Target, enterobactin synthase component D from Sulfitobacter: MLDTAAILKAARGLFDVPLGVGLTDPAAVQPPLYPVEEQALTGAIPARRREFAAGRAAARLALLDAGHPAQAIPVQDNRAPVWPRKIVGSITHSRQLCLAVVSGEAQALGVDAEIVQAMDEDMVSTICSEREISQESVLSRDRLALTIFCAKEAAYKAQFPLTGALFGFEVLDVSVYPDAGCFDARFTRTVGPFAVGDSLPGRFAEVAGHLVTGVAIGQRDAEGA

Starting design, an 84-residue minibinder: MREVEEIKVVTISGKLHAEVKFKGDDEYILVSKPLIFFGVTELEHEGVKFRFGENEIIIDAKNEIIVVEPLEDGKTYKIRYFKK

Folding the sequences together gives this model.
């Protein structure tokens, strides 16, 4: 598949931290799951099993790419993947791909991949505030709205392991900078250690019919402070 | 255990996202965060259990069970309420 290399390159470009990246096809046959991973699939229908297996296969490819051994990635309390010690990661999928990123140099990662599509006004109004959708941009309205959604998903994924917080779309206020391929997701209220106005910076790219976003929280080690 | 006052559902890329407001709160929470994509089948928040099926979200709240599922167009949804 010619787009695989482009997707992997785009995913690497979303982050400044040392990164492992993995990509699988959710329609393909995947390697067997580890027994501890099977626990998350009790009662799952075949389609869910295939998506889960593709995601875990992508995550193991990401581990190998980062120089770590492939290993089991179970689910903690039915909430999130359990990454190996000192490693954080994020998994995303569409109907066409599963993408995983991992790093030993961040406190948390979030990645999201969405098939490029039209955004109807009900979707836009649910996802975006008036400020967000009215911001000056070279992106079309549909692409701006999709980018804001994808940014909110990546930011949400990145913060969740740190805060455990559940919050709606309005808690993040996204500014998109298309010329730089980046965004800021700003908190509109206090969430755990994040104060009103604190921002999660992220990056985005369009590749292979998908919009992909990435957010990293807390690069490891004070040496870089 | 919290009581659900309102639920709003949006389908994006064929995936359900449920915004839930509990009685007494001013803001919604998003319970279909990225967890529904890989291996997460259930979470609990303030005594309310959320279960994520392939095409549905089941909310087990104080006085009712709420089932949200998409229709075949991938854009509209059906919400069913079952009193406990």
């Amino acid at each position: 598949m010619l787009d695989t290399a482009a997707i992997l390159k785009a995913a690497r470009g979303l982050f400044d931290v040392p990164l492992g990246v993995g990509l699988t096809d959710p329609a393909a046959v995947q390697p067997p799951l580890y027994p501890v991973e099977e626990q998350a699939l009790t009662g799952a229908i075949p389609a869910r099993r295939r998506e889960f297996a593709a995601g875990r296969a992508a995550a193991r490819l990401a581990l190998l790419d980062a120089g770590h051994p492939a290993q089991a990635i179970p689910v903690q309390d039915n909430r999130a993947p359990v990454w190996p010690r000192k490693i954080v990661g994020s998994i995303t999928h569409s109907r066409q791909l599963c993408l995983a990123v991992v790093s030993g140099e961040a406190q948390a990662l979030g990645v999201d991949a969405e098939i490029v599509q039209a955004m109807d006004e009900d979707m836009v109004s649910t996802i975006c505030s008036e400020r967000e959708i009215s911001q000056e941009s070279v992106l079309s309205r549909d692409r701006l709205a999709l980018t804001i959604f994808c940014a909110k998903e990546a930011a949400y994924k990145a913060q969740f392991p740190l805060t455990g917080a559940l919050f709606g779309f309005e808690v993040l206020d996204v500014s998109v900078y298309p010329d730089a391929g980046c965004f800021d997701a700003r908190f509109t209220r206090t969430v755990g250690p994040f104060a009103v106005g604190d921002s999660l910076p992220g990056r985005f790219a369009e590749v292979a019919g998908h919009l992909v976003t990435g957010v990293a929280i807390g690069q490891r080690d004070a040496e870089g402070a | 255990m919290r009581e659900v006052e309102e639920i709003k559902v949006v389908t994006i890329s064929g995936k359900l996202h449920a915004e839930v407001k509990f009685k007494g709160d001013d803001e919604y929470i998003l319970v279909s965060k990225p967890l529904i994509f890989f291996g997460v089948t259930e979470l609990e928040h303030e005594g309310v259990k959320f279960r994520f099926g392939e095409n549905e979200i089941i909310i087990d709240a104080k006085n009712e069970i709420i089932v949200v599922e998409p229709l075949e167009d991938g854009k509209t949804y059906k919400i069913r309420y079952f009193k406990k």

The site combines hydrophobic patches with polar edges. Binder V10 and I12 cover target M123, T126, I127 and F149. The binder's third strand forms backbone hydrogen bonds with target F167 and G168, while binder F38, on a helix, rests against target I91 and H93. All structures and effects described here are computed, and none has been confirmed by experiment. Each variant adds one binder mutation to the working design, the best sequence up to that point.

Grafting H45M onto the starting design loosens its predicted grip on the target. Binder H45, on the fourth strand, lies against target L166. Methionine might seem a natural partner for leucine, but the variant cannot be placed reliably on the target. The flat, polar ring may supply a fit that a flexible chain lacks.

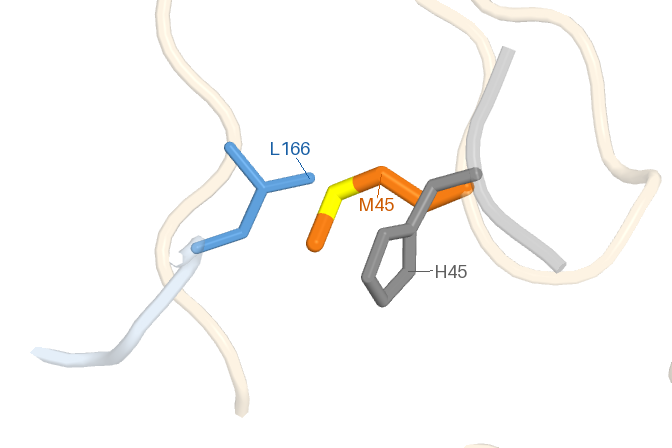
H45M overlaid on the earlier pose, with the old side chain in gray, the new one in orange and target L166 in blue. In every panel, a dashed line is a polar contact in that particular model; a bond that most other predictions lack is treated as absent in the text.

The loop mutation G53Y weakens predicted binding. Binder G53 has no stable contact with the target, and with tyrosine the binding geometry becomes uncertain. Glycine permits backbone angles that other residues resist, so the loop may need its flexibility or its small size.

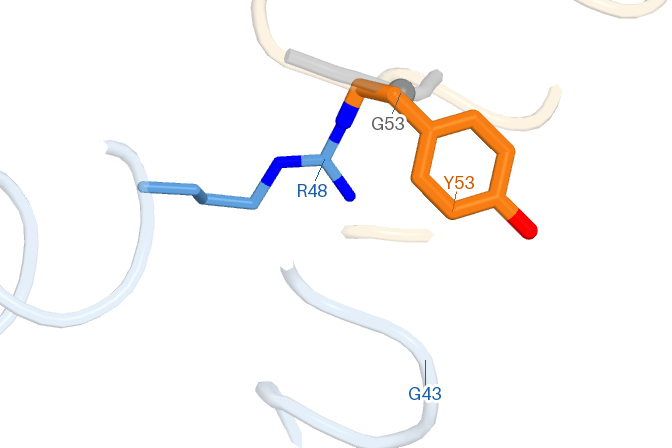
G53Y, shown with target G43 and R48.

The modelled affinity conferred by L43K falls far below that of the working design. Binder L43, on the fourth strand, only grazes target R79 and L166, yet lysine leaves the complex poorly defined. A charge may be costly near this hydrophobic patch, or the leucine may support the binder's own fold.

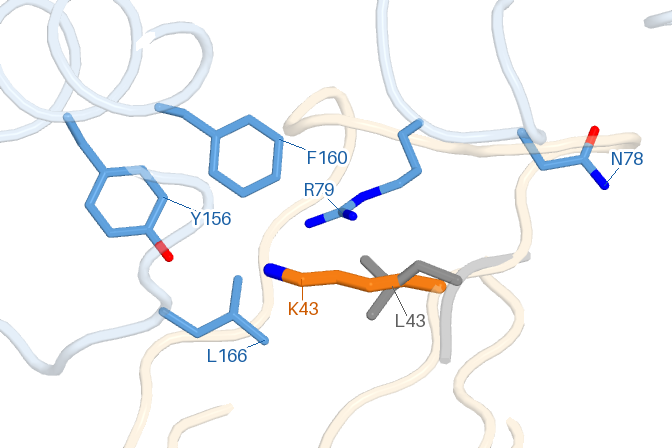
L43K overlaid on the earlier pose, with target R79, Y156, F160 and L166.

Adding G74E improves the predicted grip, and the mutation is carried forward. Neither residue at this loop position makes a stable target contact in this comparison, so direct contacts do not explain the gain. Elsewhere, binder K33 gains a salt bridge to target E153, and binder F37 meets target K157. Binder F38 trades target I91 for A80, and binder K15 loses its hydrogen bond to the backbone of target H93.

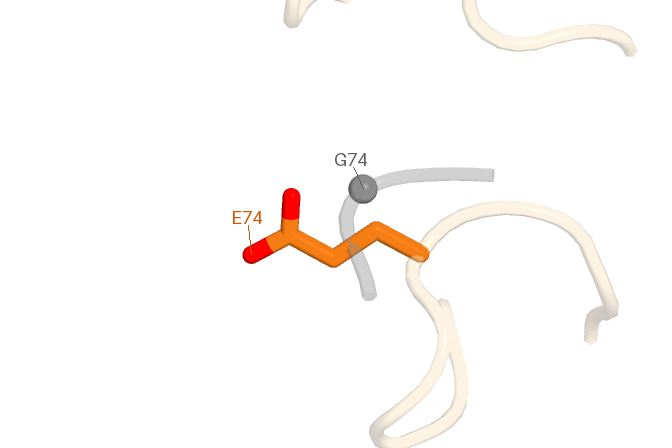
G74E, with no target residue close enough to be drawn.

The loop mutation K33Y leaves predicted binding about as it is. Tyrosine gives up the salt bridge to target E153, but lies against target Y156 and K157 and hydrogen bonds to the latter's backbone. Binder S13 also loses its bond to target E114. The gains and losses appear to cancel, and K33 stays.

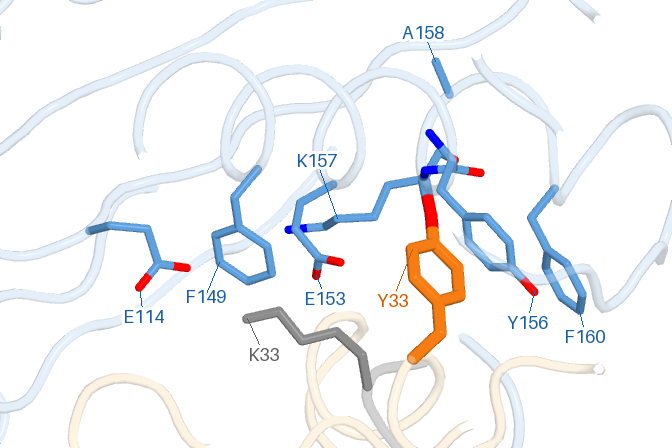
K33Y among target E114, E153, Y156 and K157.

With K75S, expected affinity trails the working design by a wide margin. Binder K75 reaches from a loop to form a salt bridge with target D120. Serine is short and neutral, and the variant has no dependable binding arrangement, which suggests that the charge pair helps hold the binder in place.

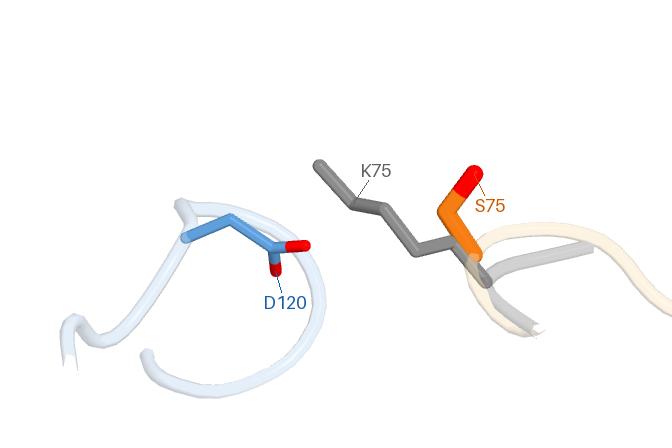
K75S overlaid on the earlier pose, beside target D120.

Introducing I29Y greatly loosens the modelled grip. Binder I29 presses against target L166 from the strand that pairs with the target's backbone. With tyrosine, no trustworthy complex emerges, perhaps because the large ring cannot fit without disturbing that pairing.

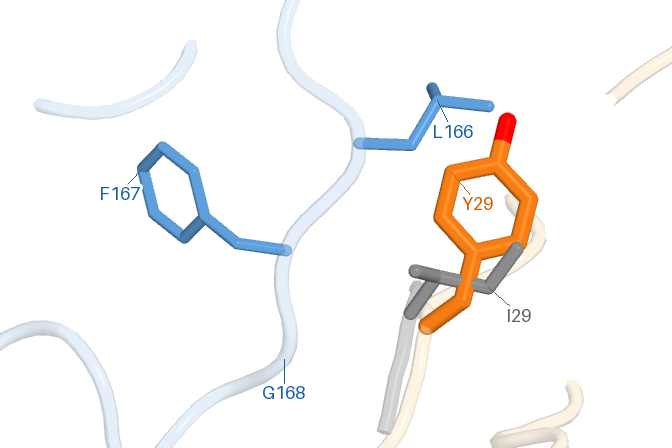
I29Y overlaid on the earlier pose, with target L166, F167 and G168.

A charged replacement at the same position, I29K, sharply weakens predicted binding. The binder's placement is again uncertain. Lysine removes a branched hydrophobic partner from target L166 and brings a charge that is probably hard to accommodate there.

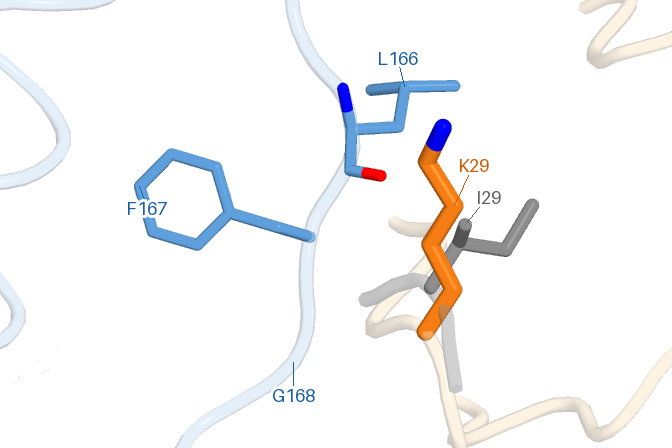
I29K in the frame of the earlier pose, beside target L166 to G168.

The computed affinity conferred by I29V lies far below that of the working design. Valine keeps isoleucine's branching and hydrophobicity and is just one carbon smaller, yet it too yields no reliable complex. Taken together, the three substitutions suggest that the space beside target L166 demands a particular shape as well as a nonpolar surface.

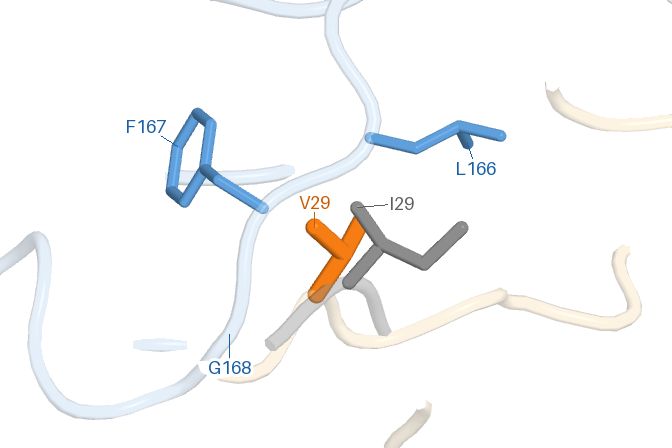
I29V superimposed on the earlier pose, with target L166, F167 and G168.

Grafting T41N onto the working design loosens its predicted grip. In this binder loop, threonine sits against target A44, whereas asparagine only brushes target A40, T42, G43, A44 and R48. Binder K15 regains its bond to the backbone of target H93, but that apparently does not make up for exchanging a snug contact for glancing ones.

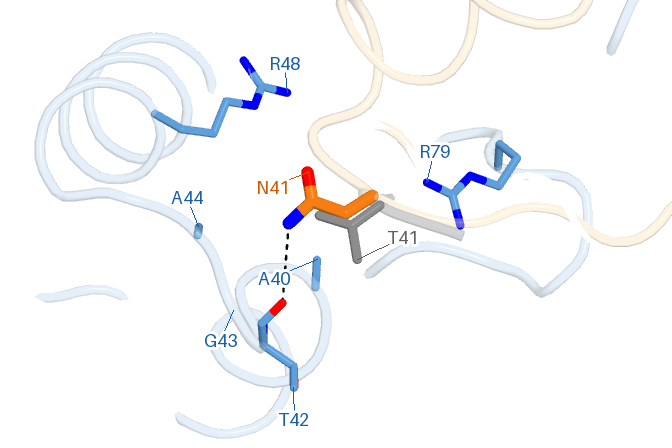
T41N with target A40, T42, G43, A44 and R48.

The loop mutation G39W greatly weakens predicted binding. Binder G39 lightly touches target A40, R48 and F52, and the tryptophan variant cannot be positioned with confidence. Where even glycine reaches the target, there is probably little room for a bulky side chain.

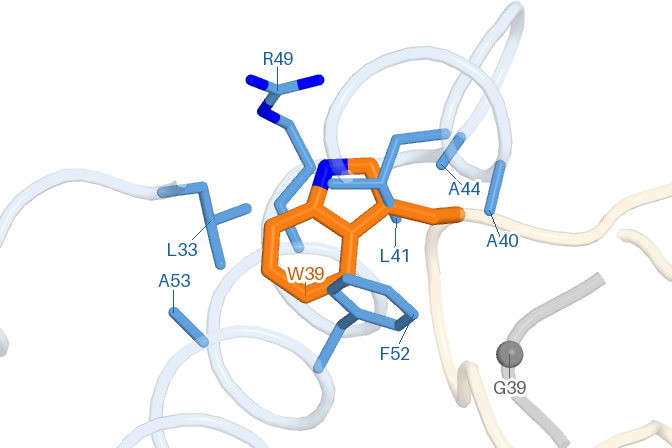
G39W overlaid on the earlier pose, among target A40, L41, A44, R49 and F52.

The expected affinity with K15E roughly equals that of the working design. Binder K15, on the second strand, touches and hydrogen bonds to target H93, while glutamate instead lies near the like charge of target E51. Binder S13 gains a backbone hydrogen bond to target Q117, and binder V40 meets target N78. Binder K33, F37 and F38 lose contacts with target E153, K157 and F160, respectively. These shifts seem to balance, and the mutation is not kept.

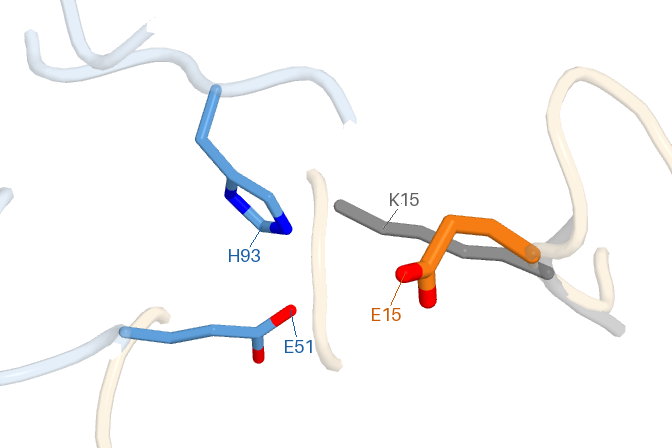
K15E with target E51 and H93.

Placing F37E in the working design improves its predicted grip. On the binder's helix, phenylalanine leans against two charged target residues, E153 and K157. Glutamate forms a salt bridge with that lysine and hydrogen bonds to target T92 and the backbone of target H93. These polar partners plausibly outweigh the nearby negative charge of target D112. Binder V10, L30 and P34 also gain packing, although binder S13 loses its bond to target E114. The mutation is carried forward.

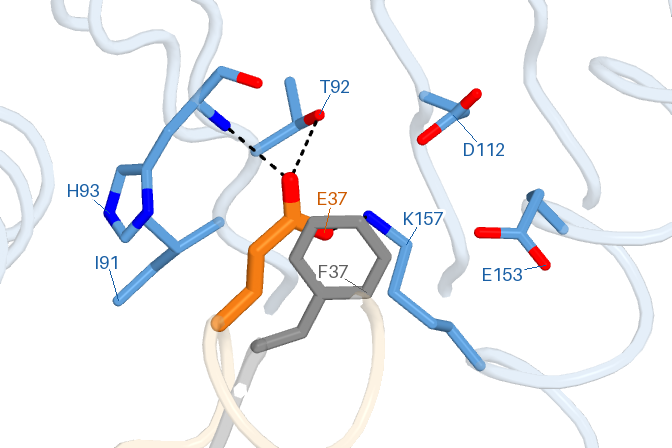
F37E among target T92, H93, D112, E153 and K157.

The third-strand mutation L30R strengthens predicted binding and joins the working design. Leucine lies against target Y156 and F169. Arginine preserves that packing, extends it to target F167 and G168, and adds a salt bridge to target E153, while its backbone bonds to target L166 in place of Y156. It probably suits the site because its long stem can cover aromatic surface while its tip reaches an acid.

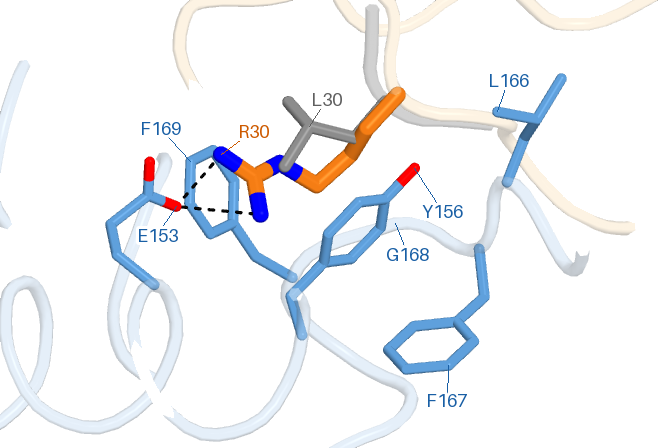
L30R with target E153, Y156 and L166 to F169.

The modelled affinity conferred by K33H exceeds that of the working design, so it is kept. By this stage, binder K33 hydrogen bonds to the backbone of target H93, and target E153 is paired with binder R30. Histidine makes no stable target contact, so the benefit may be indirect, perhaps from removing a charge that is no longer needed. Binder I12 gains contact with target M123, binder E37 shifts a hydrogen bond from target T92 to H93, and binder T41 exchanges a hydrogen bond for packing at target A40.

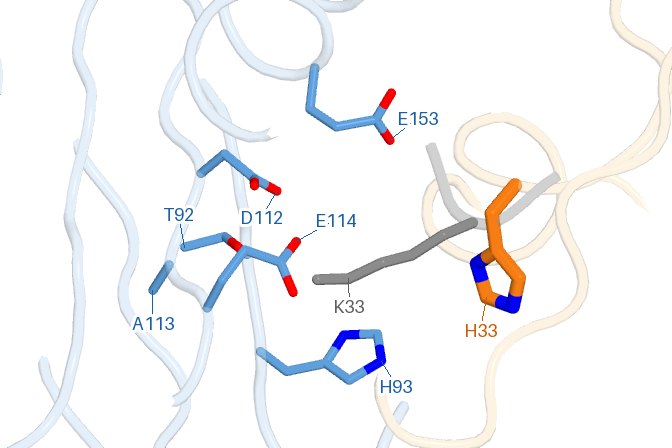
K33H with target T92, H93, D112, E114 and E153.

Introducing E37P greatly loosens the predicted grip. Proline only skims target R56 and H93, giving up glutamate's hydrogen bonds and its salt bridge to target K157. Backbone hydrogen bonds from binder R30, I36 and F38 to the target also disappear, suggesting that the rigid ring disturbs the helix and its surroundings.

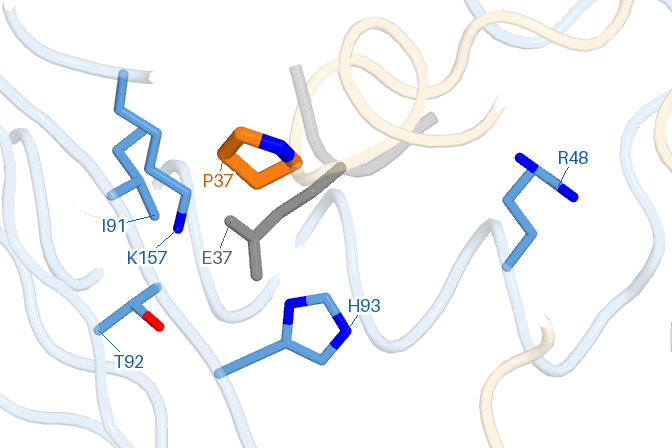
E37P with target R48, T92, H93 and K157.

The third-strand mutation Y28R weakens predicted binding. Both residues make the same backbone hydrogen bond with target G168, so the local contact does not explain the decline. Elsewhere, binder I12 loses target M123, while binder R30 gains a backbone bond to target Y156. Tyrosine may help support the binder's own sheet, and it stays.

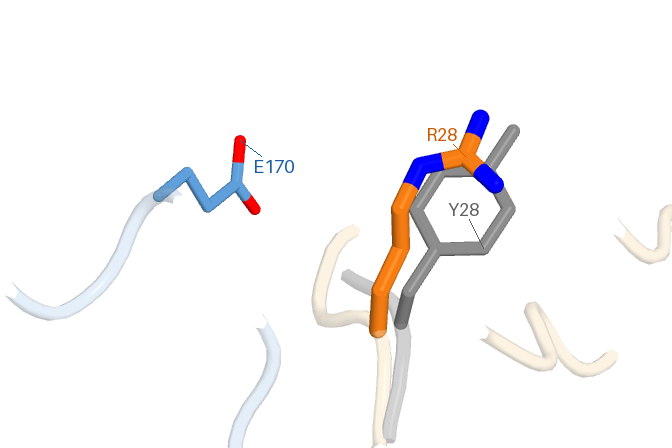
Y28R beside target E170.

The best design overall carries G74E, F37E, L30R and K33H, and is predicted to bind far better than the start, with a confidently modelled interface. Its sequence is: MREVEEIKVVTISGKLHAEVKFKGDDEYIRVSHPLIEFGVTELEHEGVKFRFGENEIIIDAKNEIIVVEPLEDEKTYKIRYFKK

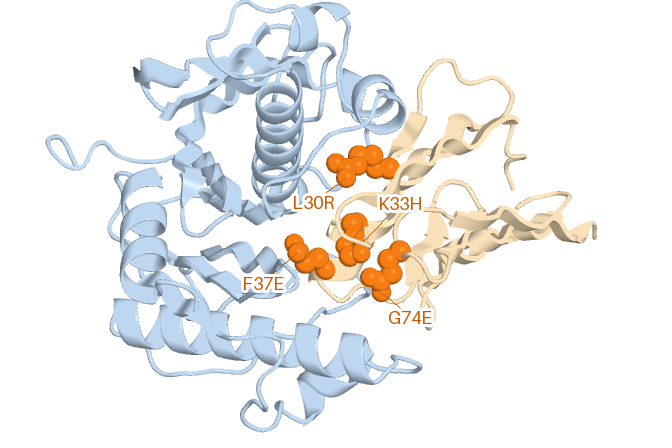
The final complex, with the target in pale blue, the binder in pale orange and the side chains that differ from the start as orange spheres.

The predictions favor a binder that combines closely fitted hydrophobic contacts with well-placed charges. Binder V10, I12 and H17 cover the patch formed by target M123, T126, I127 and F149, though none was varied. The backbones of binder Y28 and R30 pair with target G168 and L166. Around target L166, the preferred binder residues are isoleucine at 29, leucine at 43 and histidine at 45. The favored charges are arginine at 30 for target E153, glutamate at 37 for target K157 and H93, and lysine at 75 for target D120. Glutamate at 74 also helps, and pairs with target R95 in the final model. With binder R30 and E37 present, histidine is preferred to lysine at 33.

The same predictions argue against large aromatic residues at binder G39 and G53, lysine at 29 or 43, proline at 37 and arginine at 28. Even modest changes such as I29V and T41N are disfavored, so side-chain shape deserves as much care here as charge.